Side-chain swaps in a minibinder against barrier-to-autointegration factor

The target was barrier-to-autointegration factor from Drosophila melanogaster: MSGTSQKHRNFVAEPMGNKSVTELAGIGETLGGRLKDAGFDMAYTVLGQYLVLKKDEELFKDWMKEVCHASSKQASDCYNCLNDWCEEFL

The starting binder was a helical protein of 88 residues: SEREEEAVIERAEDFAEMVLREYPGVPLSLLAQMLGLVMLALAAGDIERALEILEYFGGRIMEYAETGDERIAEEIYEDAAATFEELS

The predicted pose of the binder on its target:
Amino acid sequence: MSGTSQKHRNFVAEPMGNKSVTELAGIGETLGGRLKDAGFDMAYTVLGQYLVLKKDEELFKDWMKEVCHASSKQASDCYNCLNDWCEEFL
Amino acid sequence: SEREEEAVIERAEDFAEMVLREYPGVPLSLLAQMLGLVMLALAAGDIERALEILEYFGGRIMEYAETGDERIAEEIYEDAAATFEELS
Repeated sequence: MSGTSQKHRNFVAEPMGNKSVTELAGIGETLGGRLKDAGFDMAYTVLGQYLVLKKDEELFKDWMKEVCHASSKQASDCYNCLNDWCEEFL
Repeated sequence: SEREEEAVIERAEDFAEMVLREYPGVPLSLLAQMLGLVMLALAAGDIERALEILEYFGGRIMEYAETGDERIAEEIYEDAAATFEELS
């Protein structure tokens, strides 16, 4: 996907494994800390939430804004990162 | 197969939707634990394991949802961590 960050490309290049939420595109230490406080400490748990919301982009971005105060760009980057990971590995 | 993976995903999504509708007190993070582990097993190509995870955690989540027993939720998180270590 053109226009993606290096963080995005790194995440989708391999199986998710034990990656922290901070390895997802759009999620740094501040947002990661808030996600962990809400019970989402591993990348796979954010993937799980993406599926709880049935991959709905608007619902996922709204959840990100509510749970960790993500900007629209941060939420979009995270959504696209998970969506592209799923296309590669599922 | 791709059809088998899609069926497991659909089943997991339908379960989560039902729980959120009928038992809104169940934390999102609890459902996310189960769905995330199912997806990790599917990504590894282990459809049988994905089904075992779905059935086990689905049953435990229903037990928690119906009883409100916080010890069950604690056990679910502990079992999720153990399952994650197995898959990773």

The site centered on a largely nonpolar helical stretch of the target, comprising Y44, L47, G48, L51 and V52. Around it lay target loop residues M16 to N18, G39 to M42 and K54, and the target's C-terminal W85, F89 and L90. The binder laid helix 2 across this surface, with support from E17 on helix 1 and F84 on helix 4.

All structures and binding effects here were computed, not measured. Each mutant was made from, and compared with, the working design, meaning the best one so far. Residues belong to the binder unless assigned to the target.

1. With L28S, Q33R and L42A swaps in helix 2 (written L28->S, Q33->R and L42->A), the binder's affinity was predicted to fall. R33 kept the hydrogen bond to target Y44, bonded to the backbone of target G39 and formed a salt bridge with target D41. However, S28 only grazed target Q49, where leucine had rested, and contacts with target M16 and W85 disappeared. Position 42 stayed peripheral. Lost packing may have outweighed the polar gains, and the starting design was retained.

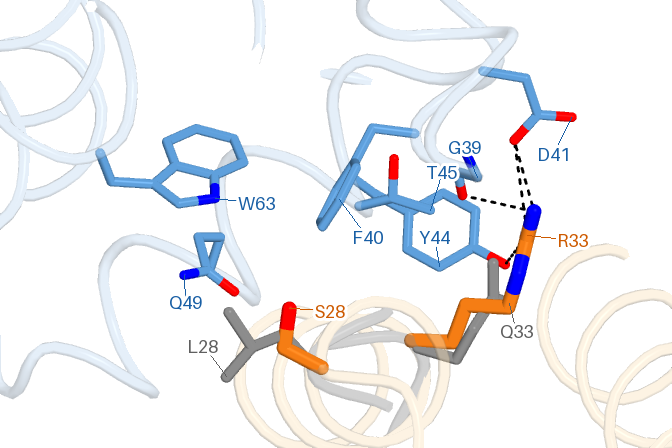
Q33->R and L28->S are shown with old side chains in gray, new ones in orange, and target residues, including G39, D41, Y44 and Q49, in blue. Each close-up shows one of several predicted models, with close polar atoms joined by dashes; only those that persist from model to model count as bonds in the text.

2. For L40->Y, A43->Y and F84->V, the computed call was that binding went sharply down. On helix 2, Y40 touched target G17 instead of target M16 and Y44, while Y43 spread over target P15, W85 and F89. On helix 4, the short V84 no longer reached target G17 and N18. The tyrosines may have been too bulky, but their effects could not be separated from the valine's.

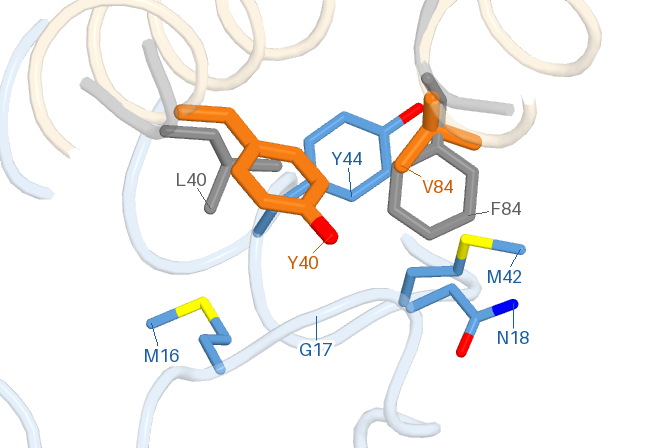
F84->V and L40->Y are shown with target M16, G17, N18, M42 and Y44.

3. The Q33->H mutant's engagement with the target was predicted to intensify. Glutamine at this helix 2 position had hydrogen-bonded to target Y44, whereas histidine bonded to target D41 and lay against target T45. A ring that offers both a hydrogen-bond donor and a flat surface plausibly suited this acidic edge of the site. This mutant became the working design.

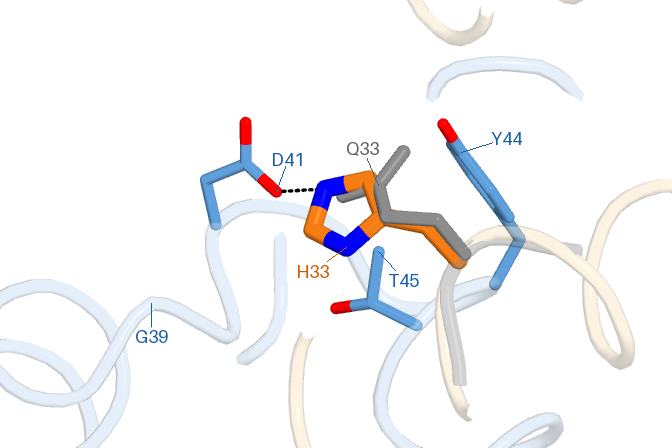
Q33->H is shown with target G39, D41, Y44 and T45.

4. Following E5->M and L37->V, predicted binding was reduced. M5, on helix 1, settled against target L90, which glutamate had scarcely reached. V37, on helix 2, still met target Y44, so the contacts did not explain the decline. The shorter, β-branched valine may have covered the ring less well or weakened the helix.

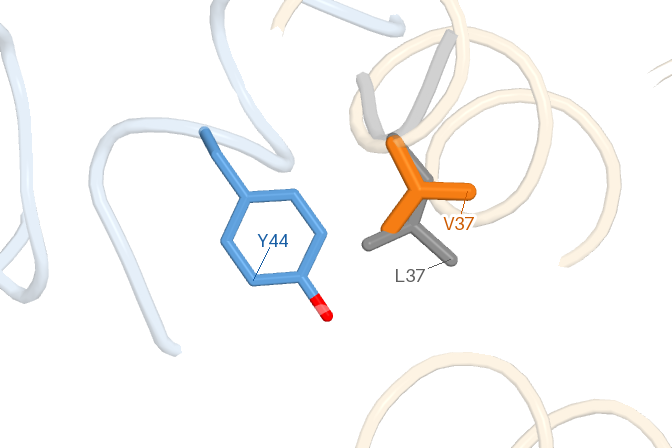
L37->V is shown beside target Y44.

5. With E17->Q and L40->I, affinity was expected to hold steady. Q17 exchanged a salt bridge to target K54 for simple contact and a hydrogen bond to the backbone of target V52. D14 also lost its bridge to that lysine. I40 kept leucine's contact with target Y44 and added target M16. Gains and losses apparently balanced, and neither swap was kept.

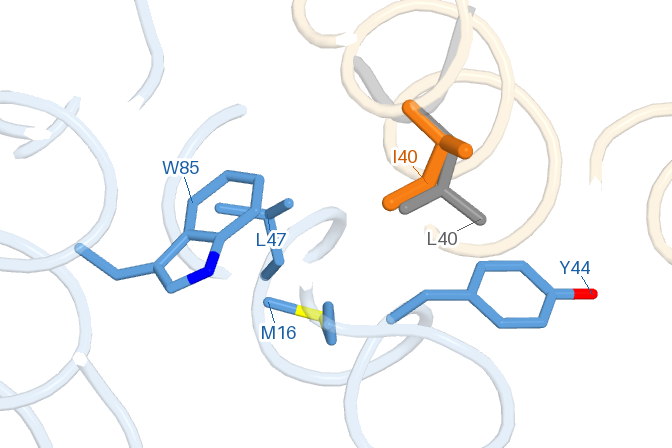
L40->I is shown with target M16, Y44, L47 and W85.

6. The prediction for E13->D and L35->Y was that binding went far down. On helix 1, the shorter D13 nearly lost touch with target K54, and the salt bridges from D14 and E17 broke. Y35, on helix 2, met target G48, L51 and V52 just as leucine had, but M39 lost target L47. A large, polar-tipped ring on this nonpolar patch may have disturbed the fit, although neither swap was tested alone.

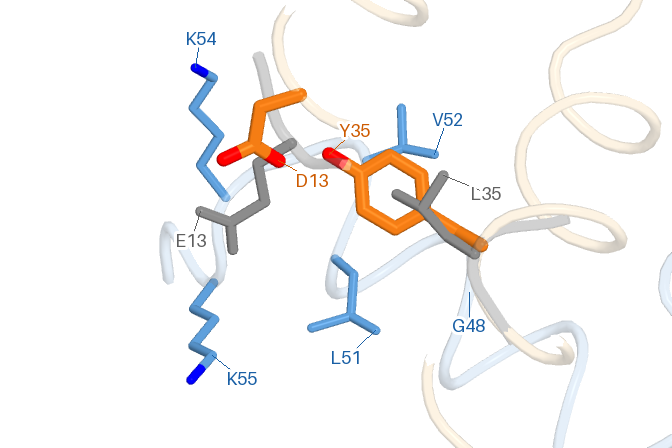
L35->Y and E13->D are shown with target G48, L51, V52 and K54.

7. Engagement by the mutant carrying E13->Q, M18->R and H33->K was predicted to remain steady. Q13 stayed against target K54 and added a hydrogen bond to the backbone of target L51. Position 18, on helix 1, made no lasting contact before or after. K33 formed a salt bridge with target D41 but gave up target T45, perhaps an even trade. The working design was unchanged.

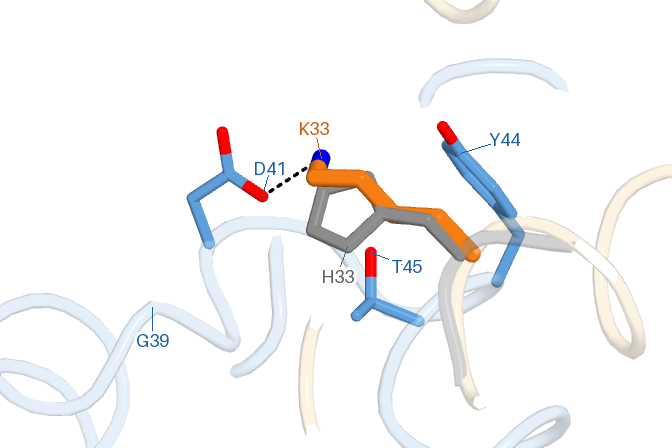
H33->K is shown with target G39, D41, Y44 and T45.

8. Following A32->T and L37->V, modelled binding was greatly reduced. A32, on helix 2, had nestled against target F40, G48 and Q49. T32 instead met target G39, F40 and T45, hydrogen-bonding to the glycine's backbone, and the binder shifted on the target. V37 almost left target Y44, and E13, D14 and E17 lost target K54, which paired with E6 instead. Threonine probably did not fit alanine's space, though the valine may have shared the blame.

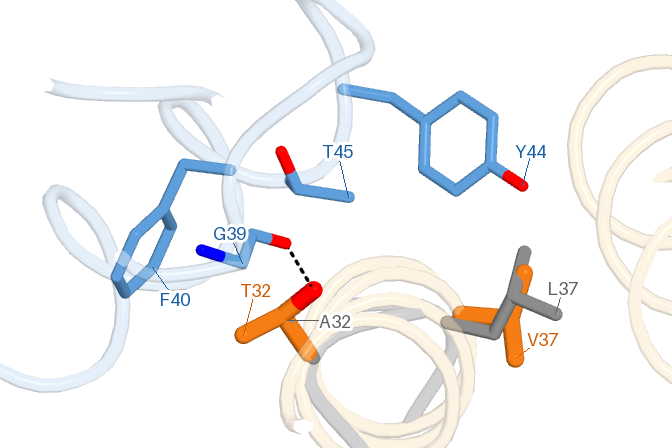
A32->T and L37->V are shown with target G39, F40, Y44 and T45, with the old binder overlaid on the new pose.

9. With I9->D, E13->I and L28->Q, affinity was predicted to fall slightly. On helix 1, D9 lost isoleucine's faint contact with target L51 and K55, and I13 met target L51 in place of target K54. Q28 hydrogen-bonded to target Q49 and touched target V52. These gains may not have repaid the loss of the D14 salt bridge and of contacts with target G39 and G48.

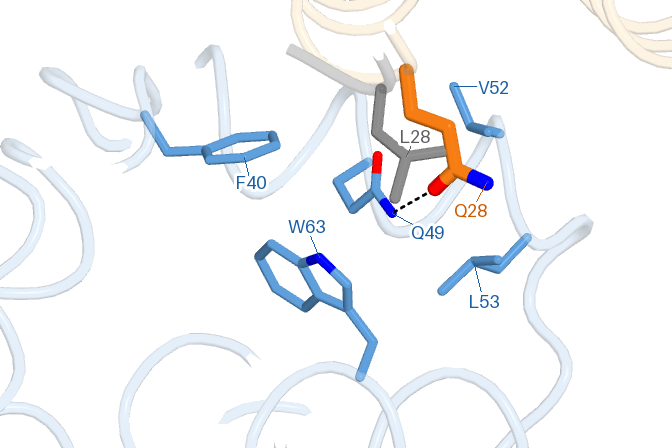
L28->Q is shown with target F40, Q49, V52 and W63.

10. For L28->H, S29->I and M39->W, all on helix 2, the computed call was flat binding. H28 leaned on target V52 rather than target Q49, and I29 kept serine's partners, target G39 and F40. W39 covered target L47, L51 and L90 as methionine had, suggesting that extra bulk was tolerated there without evident benefit. None of these swaps was carried forward.

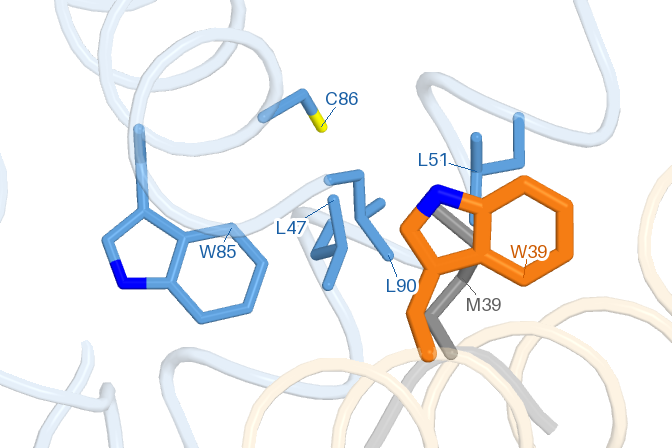
M39->W is shown with target L47, L51, W85 and L90.

11. Engagement by the E5->K, L20->M and F84->N mutant was predicted to intensify slightly. K5, like glutamate, only brushed target L90, while M20 on helix 1 firmed up a marginal contact with target V52. N84 gave up target M42 but stayed against target N18 and Y44 and hydrogen-bonded to the backbone of target G17. An amide pairs well with exposed loop backbone, so N84, M20 or both may have helped. All three swaps entered the working design.

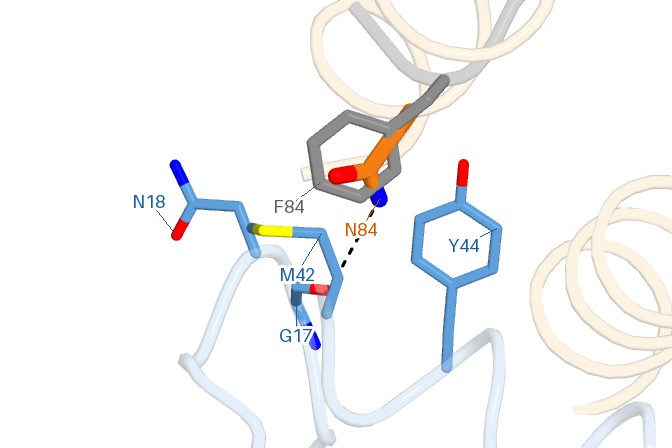
F84->N is shown with target G17, N18, M42 and Y44.

12. Following E13->Q and L42->A, predicted binding was essentially unaltered. Q13 again bonded to the backbone of target L51 while keeping contact with target K54. A42, like leucine, hardly reached target L90, and A43 lost target W85. The added hydrogen bond brought no evident net gain, and the mutant was set aside.

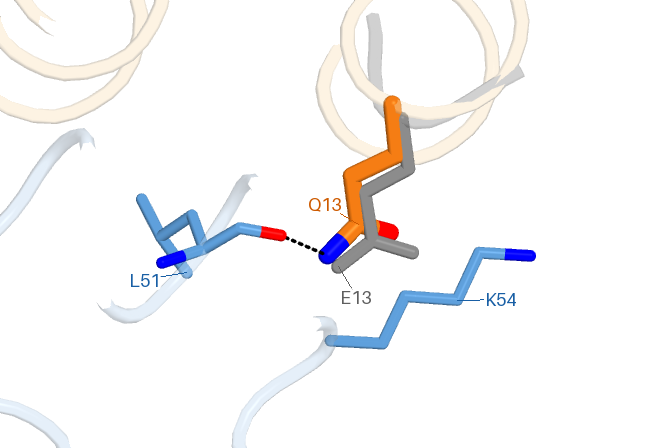
E13->Q is shown with target L51 and K54.

13. With L42->A alone, affinity was expected to hold steady. Both side chains merely skimmed target L90, so trimming the leucine probably removed little of value. The swap was not kept, but it suggested that the decline in mutant 1 arose at position 28 or 33.

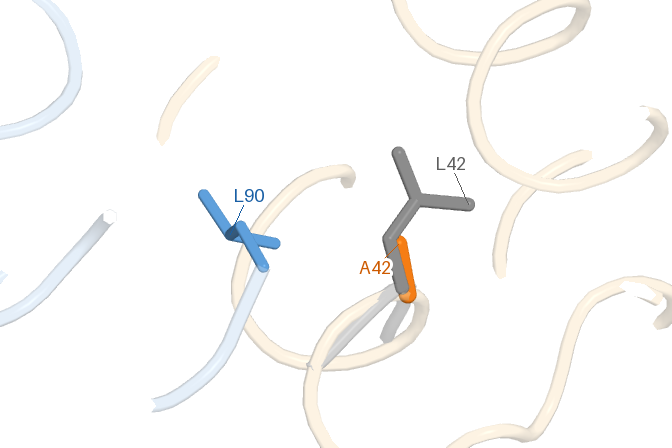
L42->A is shown beside target L90.

14. The prediction for E13->Q and M39->A was that binding went slightly up. Q13 added its hydrogen bond to the backbone of target L51. A39 let go of that leucine but kept target L47 and L90, and I9 also came to rest on target L90. Earlier mutants with Q13 had been neutral, so the smaller residue at 39, alone or together with Q13, may have allowed a better fit. Both swaps joined the working design.

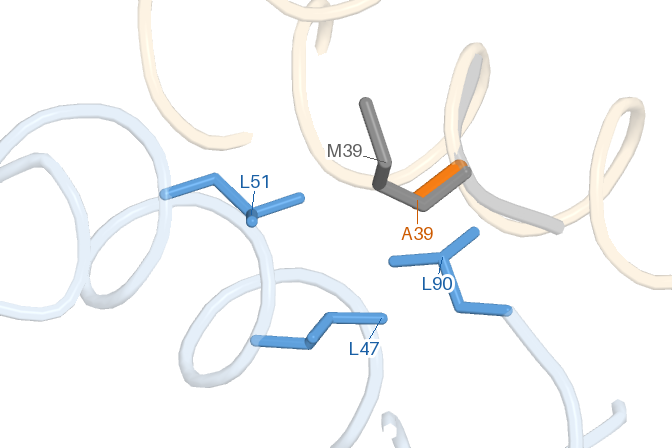
M39->A is shown with target L47, L51 and L90.

15. Engagement by the L28->V and S88->A mutant was predicted to remain steady. Position 28 made only glancing contacts with either side chain. At the binder's C terminus, A88 stayed against target G17 and N18 but lost serine's hydrogen bond to the latter's backbone. A new contact between L42 and target L90 may have compensated. Neither swap was adopted.

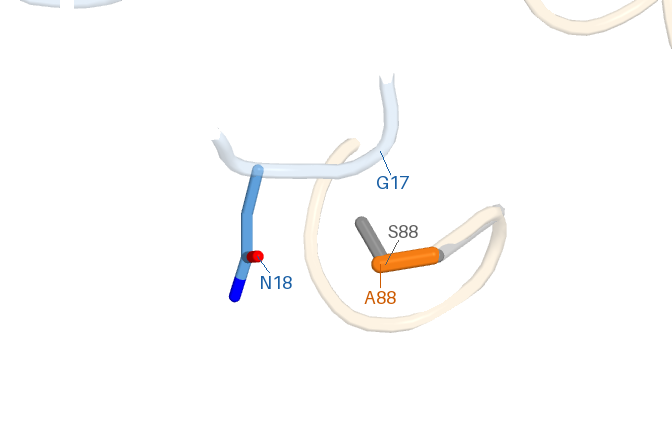
S88->A is shown with target G17 and N18.

The best design overall was mutant 14, which carried E5->K, E13->Q, L20->M, Q33->H, M39->A and F84->N. It was predicted to bind far better than the starting design, through a confidently modelled interface.

Its sequence was: SEREKEAVIERAQDFAEMVMREYPGVPLSLLAHMLGLVALALAAGDIERALEILEYFGGRIMEYAETGDERIAEEIYEDAAATNEELS

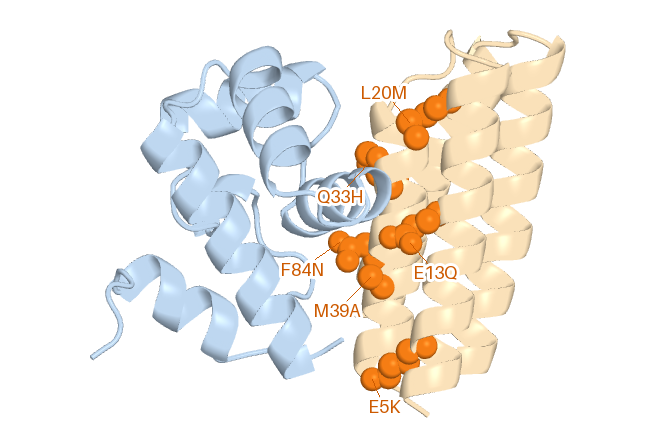
The whole final complex is shown with the target in pale blue, the binder in pale orange, and side chains that differ from the start as orange spheres.

The predictions favored a closely fitted nonpolar face on helix 2: a small A32 against target F40, G48 and Q49, L35 over target G48, L51 and V52, and L37 with leucine or isoleucine at 40 against target Y44. Alanine sufficed at 39 and 43, near the target's C terminus. They disfavored mutants with threonine at 32, valine at 37 or 84, or tyrosine at 35, 40 or 43, although each of these came with other swaps.

Around that core, the predictions favored polar partners. Histidine at 33, bonded to target D41, was the only gain traced to a single swap, and lysine appeared acceptable there. The best design also set the amides Q13 and N84 against the backbone of target L51 and G17, M20 against target V52, and E17 beside target K54, though the individual value of each remained uncertain. Positions 42 and 88 tolerated alanine, and added hydrogen bonds did not rescue predicted binding when the fit of helix 2 was disturbed.